Designing a nanobody against the phosphocarrier protein HPr

How does a binder grip a surface made mostly of polar side chains and loop backbone? This site on HPr, the phosphocarrier protein of the phosphotransferase system in Bacillota, offers a leucine, a phenylalanine and a proline amid lysines, acids and other groups that are comfortable in water. A binder has to cover the nonpolar patches while giving the polar atoms something in exchange for the water it displaces.

The target sequence is: MVAKKVMLNNREGLHVRPAGLFSNEMQKFLSDVWVCHKEAAVSGKSIMNLIAAGIQCGDEVEIRCSGPDEEEALSRAVELIESGLGEAGGGRV

The starting design, a 115-residue nanobody, is: QLQLVESGGGLVQAGGSMRLSCAASRNIADPYAGWHRQAPGKQRELVAKIRGGETYYADSVKGRFTISRDNTKNTVYLQMNSLKVEDTAVYYCAAYEPSSWSSYWGQGTQVTVSS

Predicted starting complex, target first:
Amino acid sequence: MVAKKVMLNNREGLHVRPAGLFSNEMQKFLSDVWVCHKEAAVSGKSIMNLIAAGIQCGDEVEIRCSGPDEEEALSRAVELIESGLGEAGGGRV
Amino acid sequence: QLQLVESGGGLVQAGGSMRLSCAASRNIADPYAGWHRQAPGKQRELVAKIRGGETYYADSVKGRFTISRDNTKNTVYLQMNSLKVEDTAVYYCAAYEPSSWSSYWGQGTQVTVSS
């Protein structure tokens, strides 16, 4: 298992569009992917669970990956979040 | 402790078919299993995965490749039809046992598709 903390900077949080992009990309990995926020963990491969997690702009999450391609999955997950999950320019205020 | 052994690779002409096999040296409870490939100069990518009755395929292989599992033989198969030159890669079997958090890779098998 590997893990890394990363800040979500999407202006409207992890809503349908960024959650959909994230979950679709994580389906490309055999490993389990969890998005941990506070004391809850949700599957990074479930768009509905990601939206329901209520992750907002400026929230720190811990990405945890476990499986044969866990390092690749973690690297991609962090890259996606840091790049803004398809929402260029990052959030302001 | 657990070994995955791939077989079935080789040279095939475009439009042809090939079946890859991945045999596990022992039974794995509720495994995730999949096939990855790595083409020259590219990163390794998941091609197909299976757990229970659920499957996933990369967009580039949907409709051409089929993953299946025979639990009585501890073997996972990748049936590859309508092969293209772009499918040329080393194909790796991978498995994950969630109950023990254990991950396994095969040594890879070369698939070469010639035009």
């Amino acid at each position: 298992m590997v893990a890394k903390k990363v800040m979500l900077n999407n202006r409207e949080g992890l809503h349908v569009r960024p959650a959909g992009l994230f979950s679709n990309e994580m389906q490309k990995f055999l490993s389990d992917v969890w998005v941990c926020h506070k004391e809850a963990a949700v599957s990074g491969k479930s768009i509905m669970n990601l939206i329901a997690a209520g992750i907002q702009c400026g929230d720190e999450v811990e990405i945890r990956c476990s499986g044969p391609d866990e390092e690749e999955a973690l690297s991609r997950a962090v890259e996606l979040i840091e790049s803004g999950l398809g929402e260029a320019g990052g959030g302001r205020v | 402790q657990l070994q995955l052994v791939e077989s079935g690779g080789g040279l095939v002409q475009a439009g042809g078919s090939m079946r890859l096999s991945c045999a596990a040296s022992r039974n794995i409870a509720d495994p995730y299993a999949g096939w990855h490939r790595q083409a020259p100069g590219k990163q390794r990518e998941l091609v197909a995965k299976i757990r229970g009755g659920e499957t996933y395929y990369a967009d580039s292989v949907k409709g051409r490749f089929t993953i299946s599992r025979d639990n009585t033989k501890n073997t996972v198969y990748l049936q590859m039809n309508s092969l293209k030159v772009e499918d040329t890669a080393v194909y790796y079997c991978a498995a994950y046992e969630p109950s023990s958090w254990s991950s396994y890779w095969g040594q890879g098998t070369q698939v070469t598709v010639s035009s």

Residues are numbered sequentially along each chain, without an antibody numbering scheme. All structures and binding outcomes here are computer predictions, and none has been measured.

In the starting model, the nanobody uses its framework as well as its three variable loops, CDR1 to CDR3. Its Leu46, Lys49 and Tyr56 meet the target's stretch from Gln27 to Leu30, while its Tyr32 lies against the target's Leu30 and Asp32. The binder's Ala94, Tyr96, Ser103 and Trp105 gather around a target loop containing Gly67 and Pro68.

Trial 1. Where does the Tyr96→Leu variant stand relative to the starting design in predicted binding?

Prediction: Behind it. The binder's Tyr96, in CDR3, hydrogen-bonds to the target's Ser66 and lies along Ser66, Gly67 and Pro68. Leucine has neither the hydroxyl nor the flat ring, and either loss could matter. The variant has no reliable modelled pose, so its new contacts are unknown.

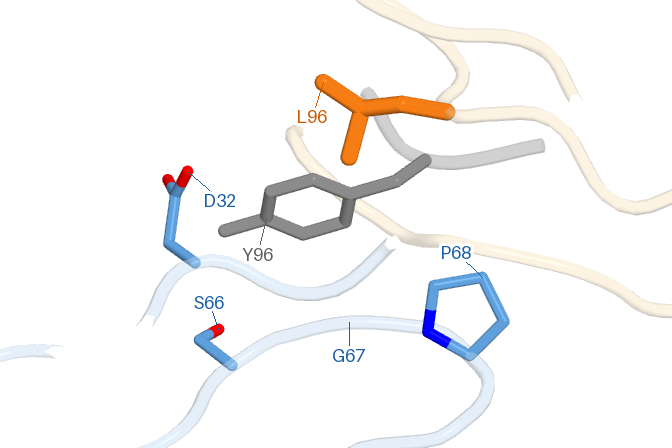
Tyr96→Leu overlaid on the earlier pose, with the old side chain gray, the new one orange and the target's Asp32, Ser66, Gly67 and Pro68 blue. Each close-up shows one of several predicted models, with close polar atoms joined by dashes; the text goes by what most predictions agree on, which may be fewer bonds.

Trial 2. Is the target expected to be bound less tightly after Tyr56→Leu?

Prediction: Yes, less tightly. Tyr56, in the binder's CDR2, rests against Gln27 and Lys28 on a target helix. Both have polar tips on hydrocarbon stems, which a ring can cover. Leucine may cover them less well, though the model cannot place it with confidence.

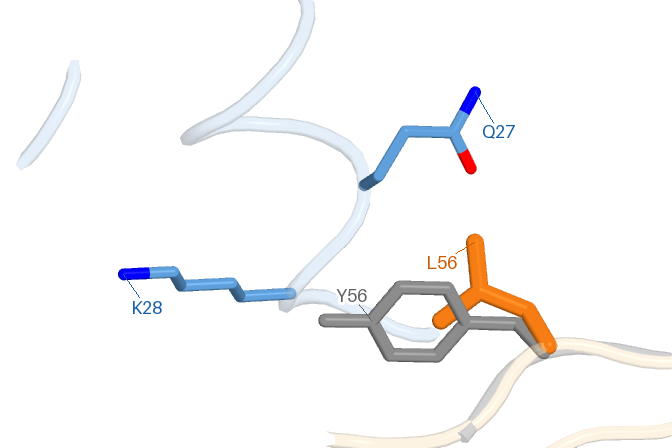
Tyr56→Leu overlaid on the earlier pose, beside the target's Gln27 and Lys28.

Trial 3. How does modelled binding with Tyr56→Ile compare with the best design so far?

Prediction: It is weaker. Isoleucine branches closer to the backbone than leucine, but likewise has no broad face to offer the target's Gln27 and Lys28. Its pose is uncertain, and the result suggests that being hydrophobic is not enough here.

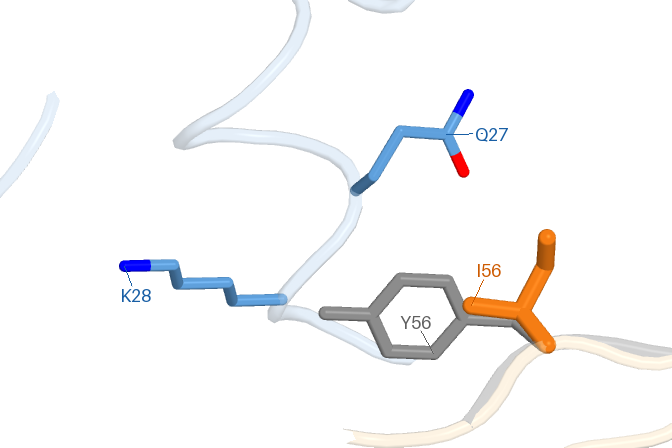
Tyr56→Ile on the earlier pose, with the target's Gln27 and Lys28.

Trial 4. Where does Tyr56→His place the nanobody against the best design so far?

Prediction: Behind it. Histidine keeps an aromatic ring, but a smaller and more polar one. No dependable pose emerges, so it is only an inference that the target's helix favors a larger ring surface.

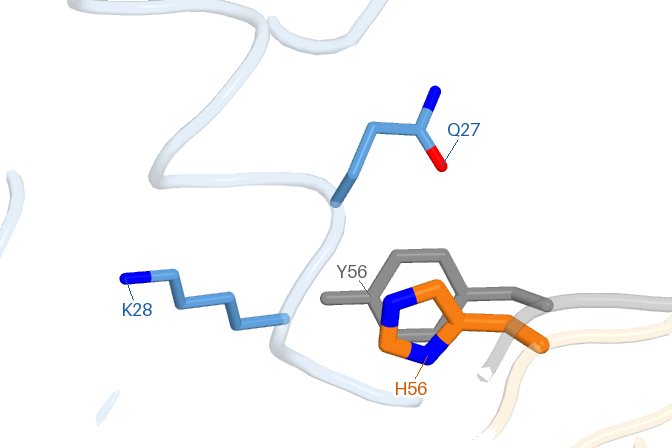
Tyr56→His beside the target's Gln27 and Lys28.

Trial 5. Does the predicted grip on HPr loosen after Ser103→Leu?

Prediction: Yes, it loosens. Ser103, in the binder's CDR3, sits against the target's Gly67 and Pro68 and hydrogen-bonds to the Gly67 backbone. Glycine has no side chain, which lets a small polar partner come close. Leucine adds bulk and removes a hydroxyl, plausibly spoiling that fit, although its own position is unresolved.

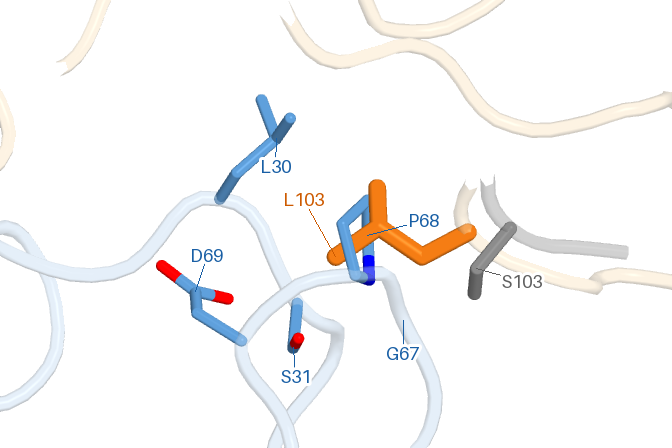
Ser103→Leu on the earlier pose, near the target's Leu30, Gly67, Pro68 and Asp69.

Trial 6. Where does Tyr96→Asn rank against the best design so far?

Prediction: Below it. Asparagine can form hydrogen bonds, but it is much shorter than tyrosine. It probably cannot both reach the target's Ser66 and cover Gly67 and Pro68, though there is no trustworthy pose to check.

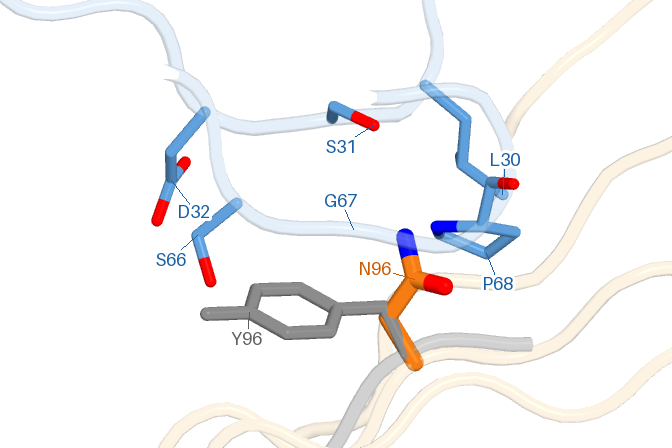
Tyr96→Asn on the earlier pose, near the target's Asp32, Ser66, Gly67 and Pro68.

Trial 7. Is HPr expected to be held less tightly after Tyr104→Val?

Prediction: Yes, less tightly. The binder's Tyr104, in CDR3, only grazes the target's Pro68, and the variant cannot be placed reliably. The contacts do not explain the loss. The tyrosine might help shape the loop between its binder neighbors Ser103 and Trp105.

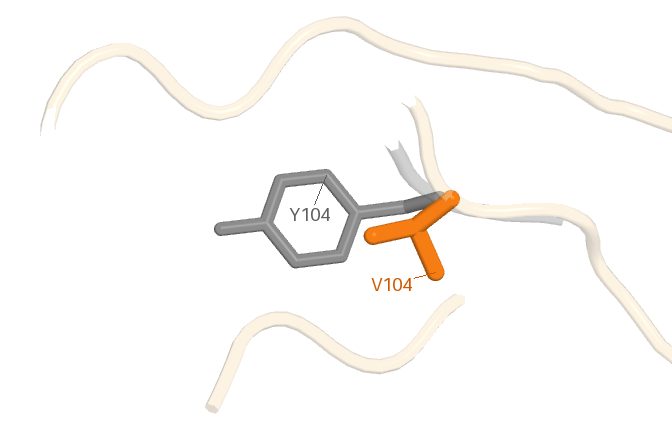
Tyr104→Val on the earlier pose, with no target residue close enough to draw.

Trial 8. How does the Ala33→Phe variant bind in the model, compared with the best design so far?

Prediction: More tightly. The binder's position 33, in CDR1, makes only glancing contact with the target's Leu30 as either alanine or phenylalanine, so direct contacts do not account for the gain. The ring may fill space within the nanobody and steady its binding face. Ala33→Phe is carried forward into the best design so far.

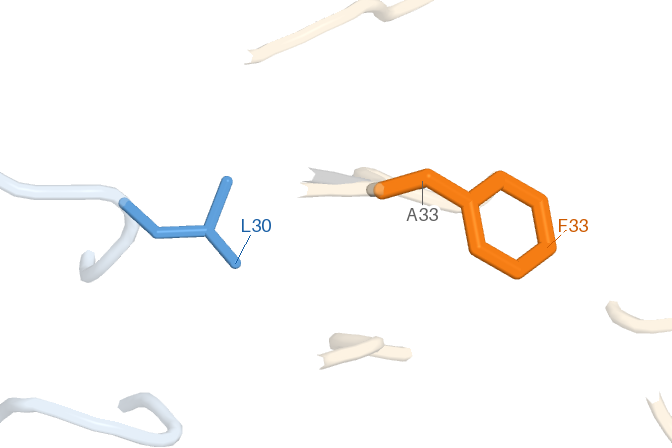
Ala33→Phe beside the target's Leu30.

Trial 9. With Phe33 in the binder, where does Tyr96→Asn stand against the best design so far?

Prediction: Far behind. Before the mutation, Tyr96 still bonds to the target's Ser66 and covers Gly67 and Pro68. Afterward, there is again no convincing pose. Whatever Phe33 contributes, it does not appear to make this tyrosine dispensable.

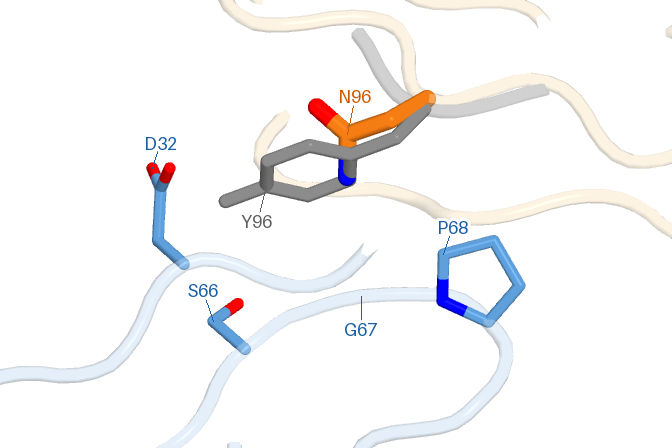
Tyr96→Asn on the earlier pose, with the target's Asp32, Ser66, Gly67 and Pro68.

Trial 10. Does computed binding weaken after Ser103→Trp?

Prediction: Yes, greatly. The largest side chain replaces a serine that nestles against the backbone of the target's Gly67. The new contacts cannot be determined, but crowding of the target loop would fit both this result and the one for leucine.

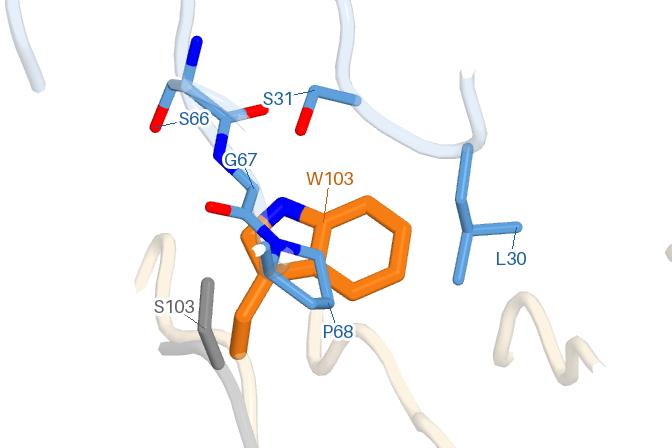
Ser103→Trp on the earlier pose, near the target's Leu30, Ser66, Gly67 and Pro68.

Trial 11. How does predicted binding with Tyr32→Val compare with the best design so far?

Prediction: It is weaker. The binder's Tyr32, in CDR1, touches the target's Leu30 and hydrogen-bonds to the target's Asp32. Valine keeps the Leu30 contact but loses the bond. The binder's Tyr96 now leans on Asp32, apparently without making up the difference.

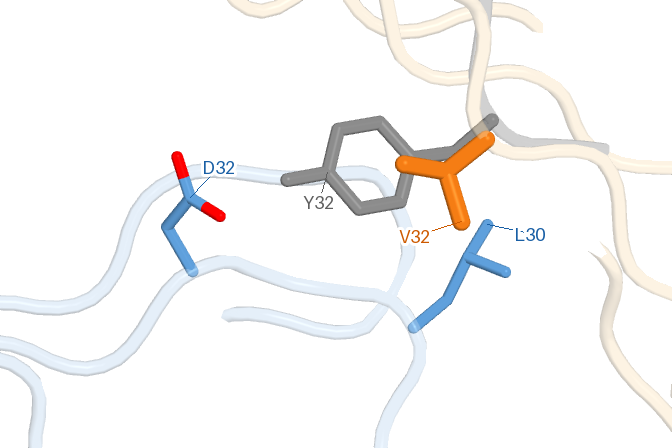
Tyr32→Val beside the target's Leu30 and Asp32.

Trial 12. Where does Ala95→Leu rank relative to the best design so far?

Prediction: Far below it. Ala95, at the base of the binder's CDR3, hardly reaches the target's Pro68, and the variant's pose is uncertain, leaving the loss unexplained by contacts. A larger side chain could disturb the nanobody's own packing next to Tyr96.

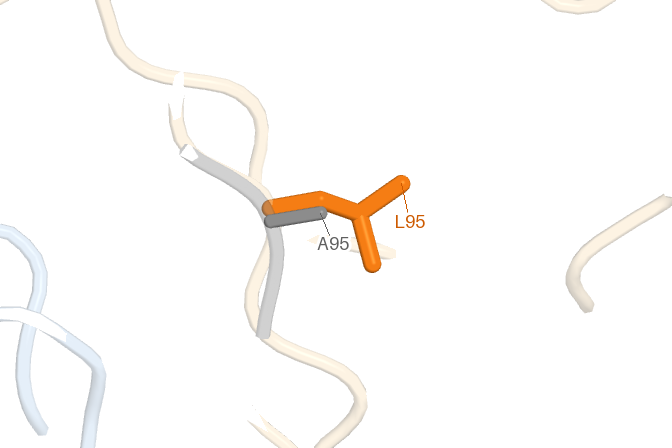
Ala95→Leu, with no target residue near enough to be shown.

Trial 13. Is the target expected to be bound less tightly after Tyr96→Leu, now alongside the binder's Phe33?

Prediction: Yes, much less tightly. The ring that spans the target's Ser66 to Pro68 is gone, and no reliable pose results. Neither nonpolar leucine nor polar asparagine substitutes in either background, suggesting that the position benefits from tyrosine's combination of reach, flat surface and hydrogen bonding.

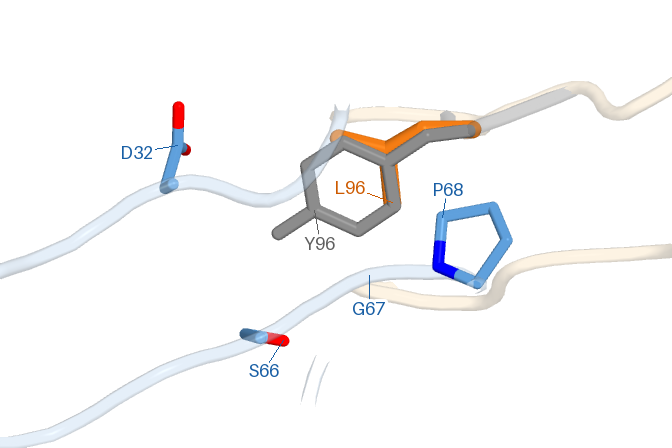
Tyr96→Leu on the earlier pose, beside the target's Asp32, Ser66, Gly67 and Pro68.

Trial 14. How does the Tyr56→Asp variant bind in the model, compared with the best design so far?

Prediction: Far more weakly. An acid near the target's Lys28 might seem to invite a salt bridge, but the model offers no dependable pose showing one. Aspartate is short and costly to strip of water, and it probably forfeits the ring's packing against Gln27 and Lys28.

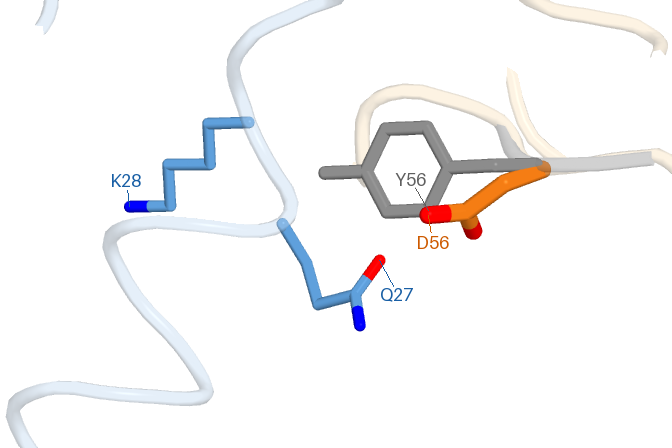
Tyr56→Asp on the earlier pose, next to the target's Gln27 and Lys28.

Trial 15. Where does Tyr56→Trp stand relative to the best design so far?

Prediction: Far ahead. Tryptophan lies against the same target residues as tyrosine, Gln27 and Lys28. With no new partner, the likely advantage is that its double ring covers their stems more fully. A preference for a large aromatic face also fits the losses with leucine, isoleucine, histidine and aspartate. Tyr56→Trp is carried forward with Ala33→Phe.

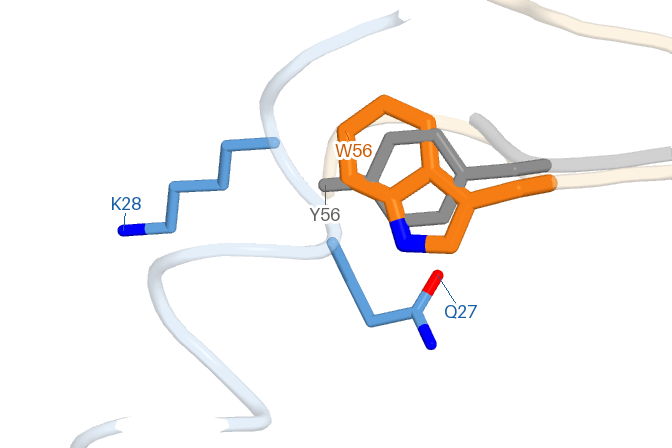
Tyr56→Trp beside the target's Gln27 and Lys28.

Trial 16. Does predicted binding weaken after Tyr32→Phe?

Prediction: Yes, by a wide margin. This mutation removes only the hydroxyl. The ring still meets the target's Leu30, but the hydrogen bond to the target's Asp32 disappears. Valine loses the same bond, which points to the pairing of hydroxyl and carboxylate as the valuable feature.

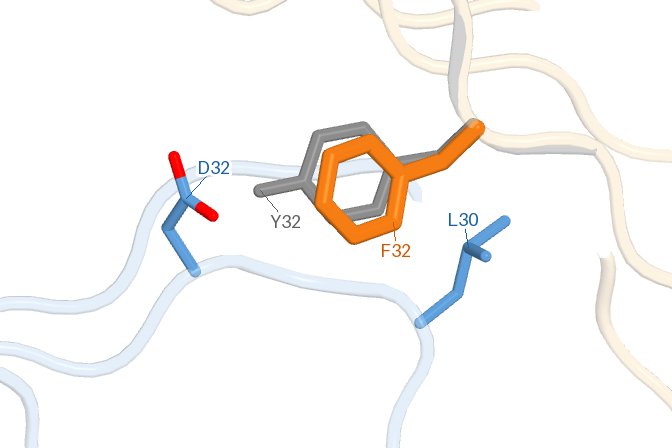
Tyr32→Phe with the target's Leu30 and Asp32.

Trial 17. How does computed binding with Ser103→Val compare with the best design so far?

Prediction: It is much weaker. Valine is only modestly larger than serine, but it is branched and has no hydroxyl to offer the target's Gly67 backbone. Its placement is uncertain. Every replacement tried here both adds bulk and removes the hydroxyl, so the two effects cannot be separated.

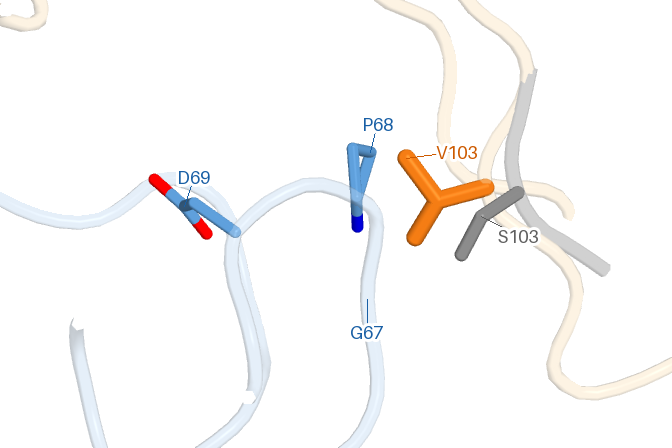
Ser103→Val on the earlier pose, near the target's Gly67, Pro68 and Asp69.

Trial 18. Where does Trp101→Leu place the nanobody against the best design so far?

Prediction: Ahead of it. The binder's position 101, in CDR3, merely brushes the target's Ser66 before and after, so the contacts give no clear reason. A smaller hydrophobic side chain may let the loop settle more easily. Trp101→Leu is carried forward too.

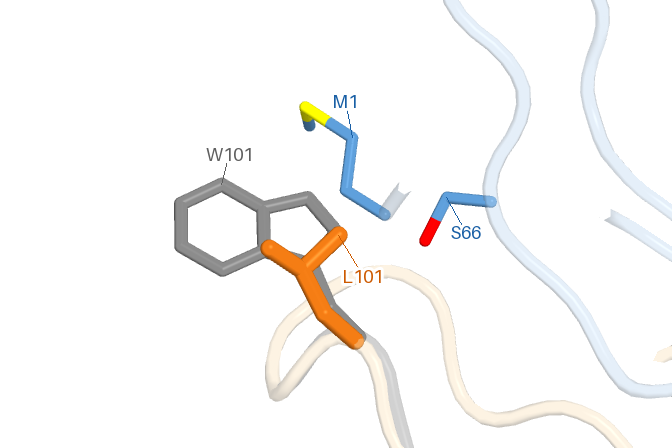
Trp101→Leu near the target's Met1 and Ser66.

Trial 19. Is HPr expected to be held less tightly after Leu101→Asp?

Prediction: Yes, far less tightly. Leucine's faint contact with the target's Ser66 does not explain so large a change, and the variant has no reliable pose. A negative charge may alter the loop, or be unwelcome on approach to a site that already carries several acids. Leucine stays.

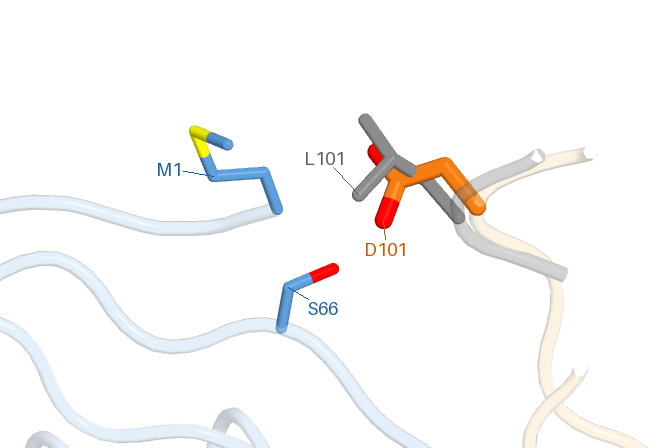
Leu101→Asp near the target's Met1 and Ser66.

The best design overall is Ala33→Phe + Tyr56→Trp + Trp101→Leu. It ranks far above the start in predicted binding, and its interface is modelled with confidence.

Its sequence is: QLQLVESGGGLVQAGGSMRLSCAASRNIADPYFGWHRQAPGKQRELVAKIRGGETWYADSVKGRFTISRDNTKNTVYLQMNSLKVEDTAVYYCAAYEPSSLSSYWGQGTQVTVSS

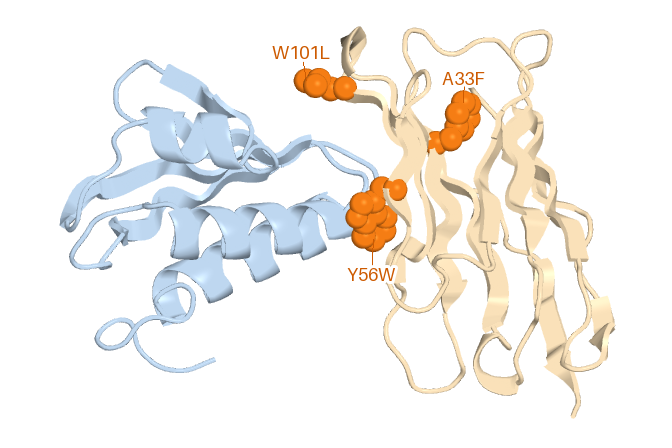
The whole final complex, with the target pale blue, the binder pale orange and the side chains that differ from the start as orange spheres.

What does this target want from a binder? The predictions favor broad rings laid over its surface, together with well-placed hydrogen bonds. At binder position 56, that means a large aromatic against the target's Gln27 and Lys28, with tryptophan the best of those tried. At position 32, it means a tyrosine whose hydroxyl reaches the target's Asp32. Along the target's Ser66 to Pro68, it means tyrosine at binder position 96 and a small serine at 103. At the margins of the contact, phenylalanine is favored at binder position 33 and leucine at 101, for less certain reasons.

The final model also includes contacts that no trial tests. The binder's His36 hydrogen-bonds to the target's Asp69, its Lys49 to Gln27 and the Phe29 backbone, and its Trp105 to the Pro68 backbone, while its Leu46 and Ala94 add nonpolar packing.

The predictions argue against smaller side chains at binder positions 56 and 96, losing the hydroxyl at 32, larger nonpolar residues at 103, and aspartate at 56 or 101. They also favor keeping the binder's Ala95 and Tyr104 over the replacements tried, a reminder that a residue with almost no target contact is not necessarily free to change.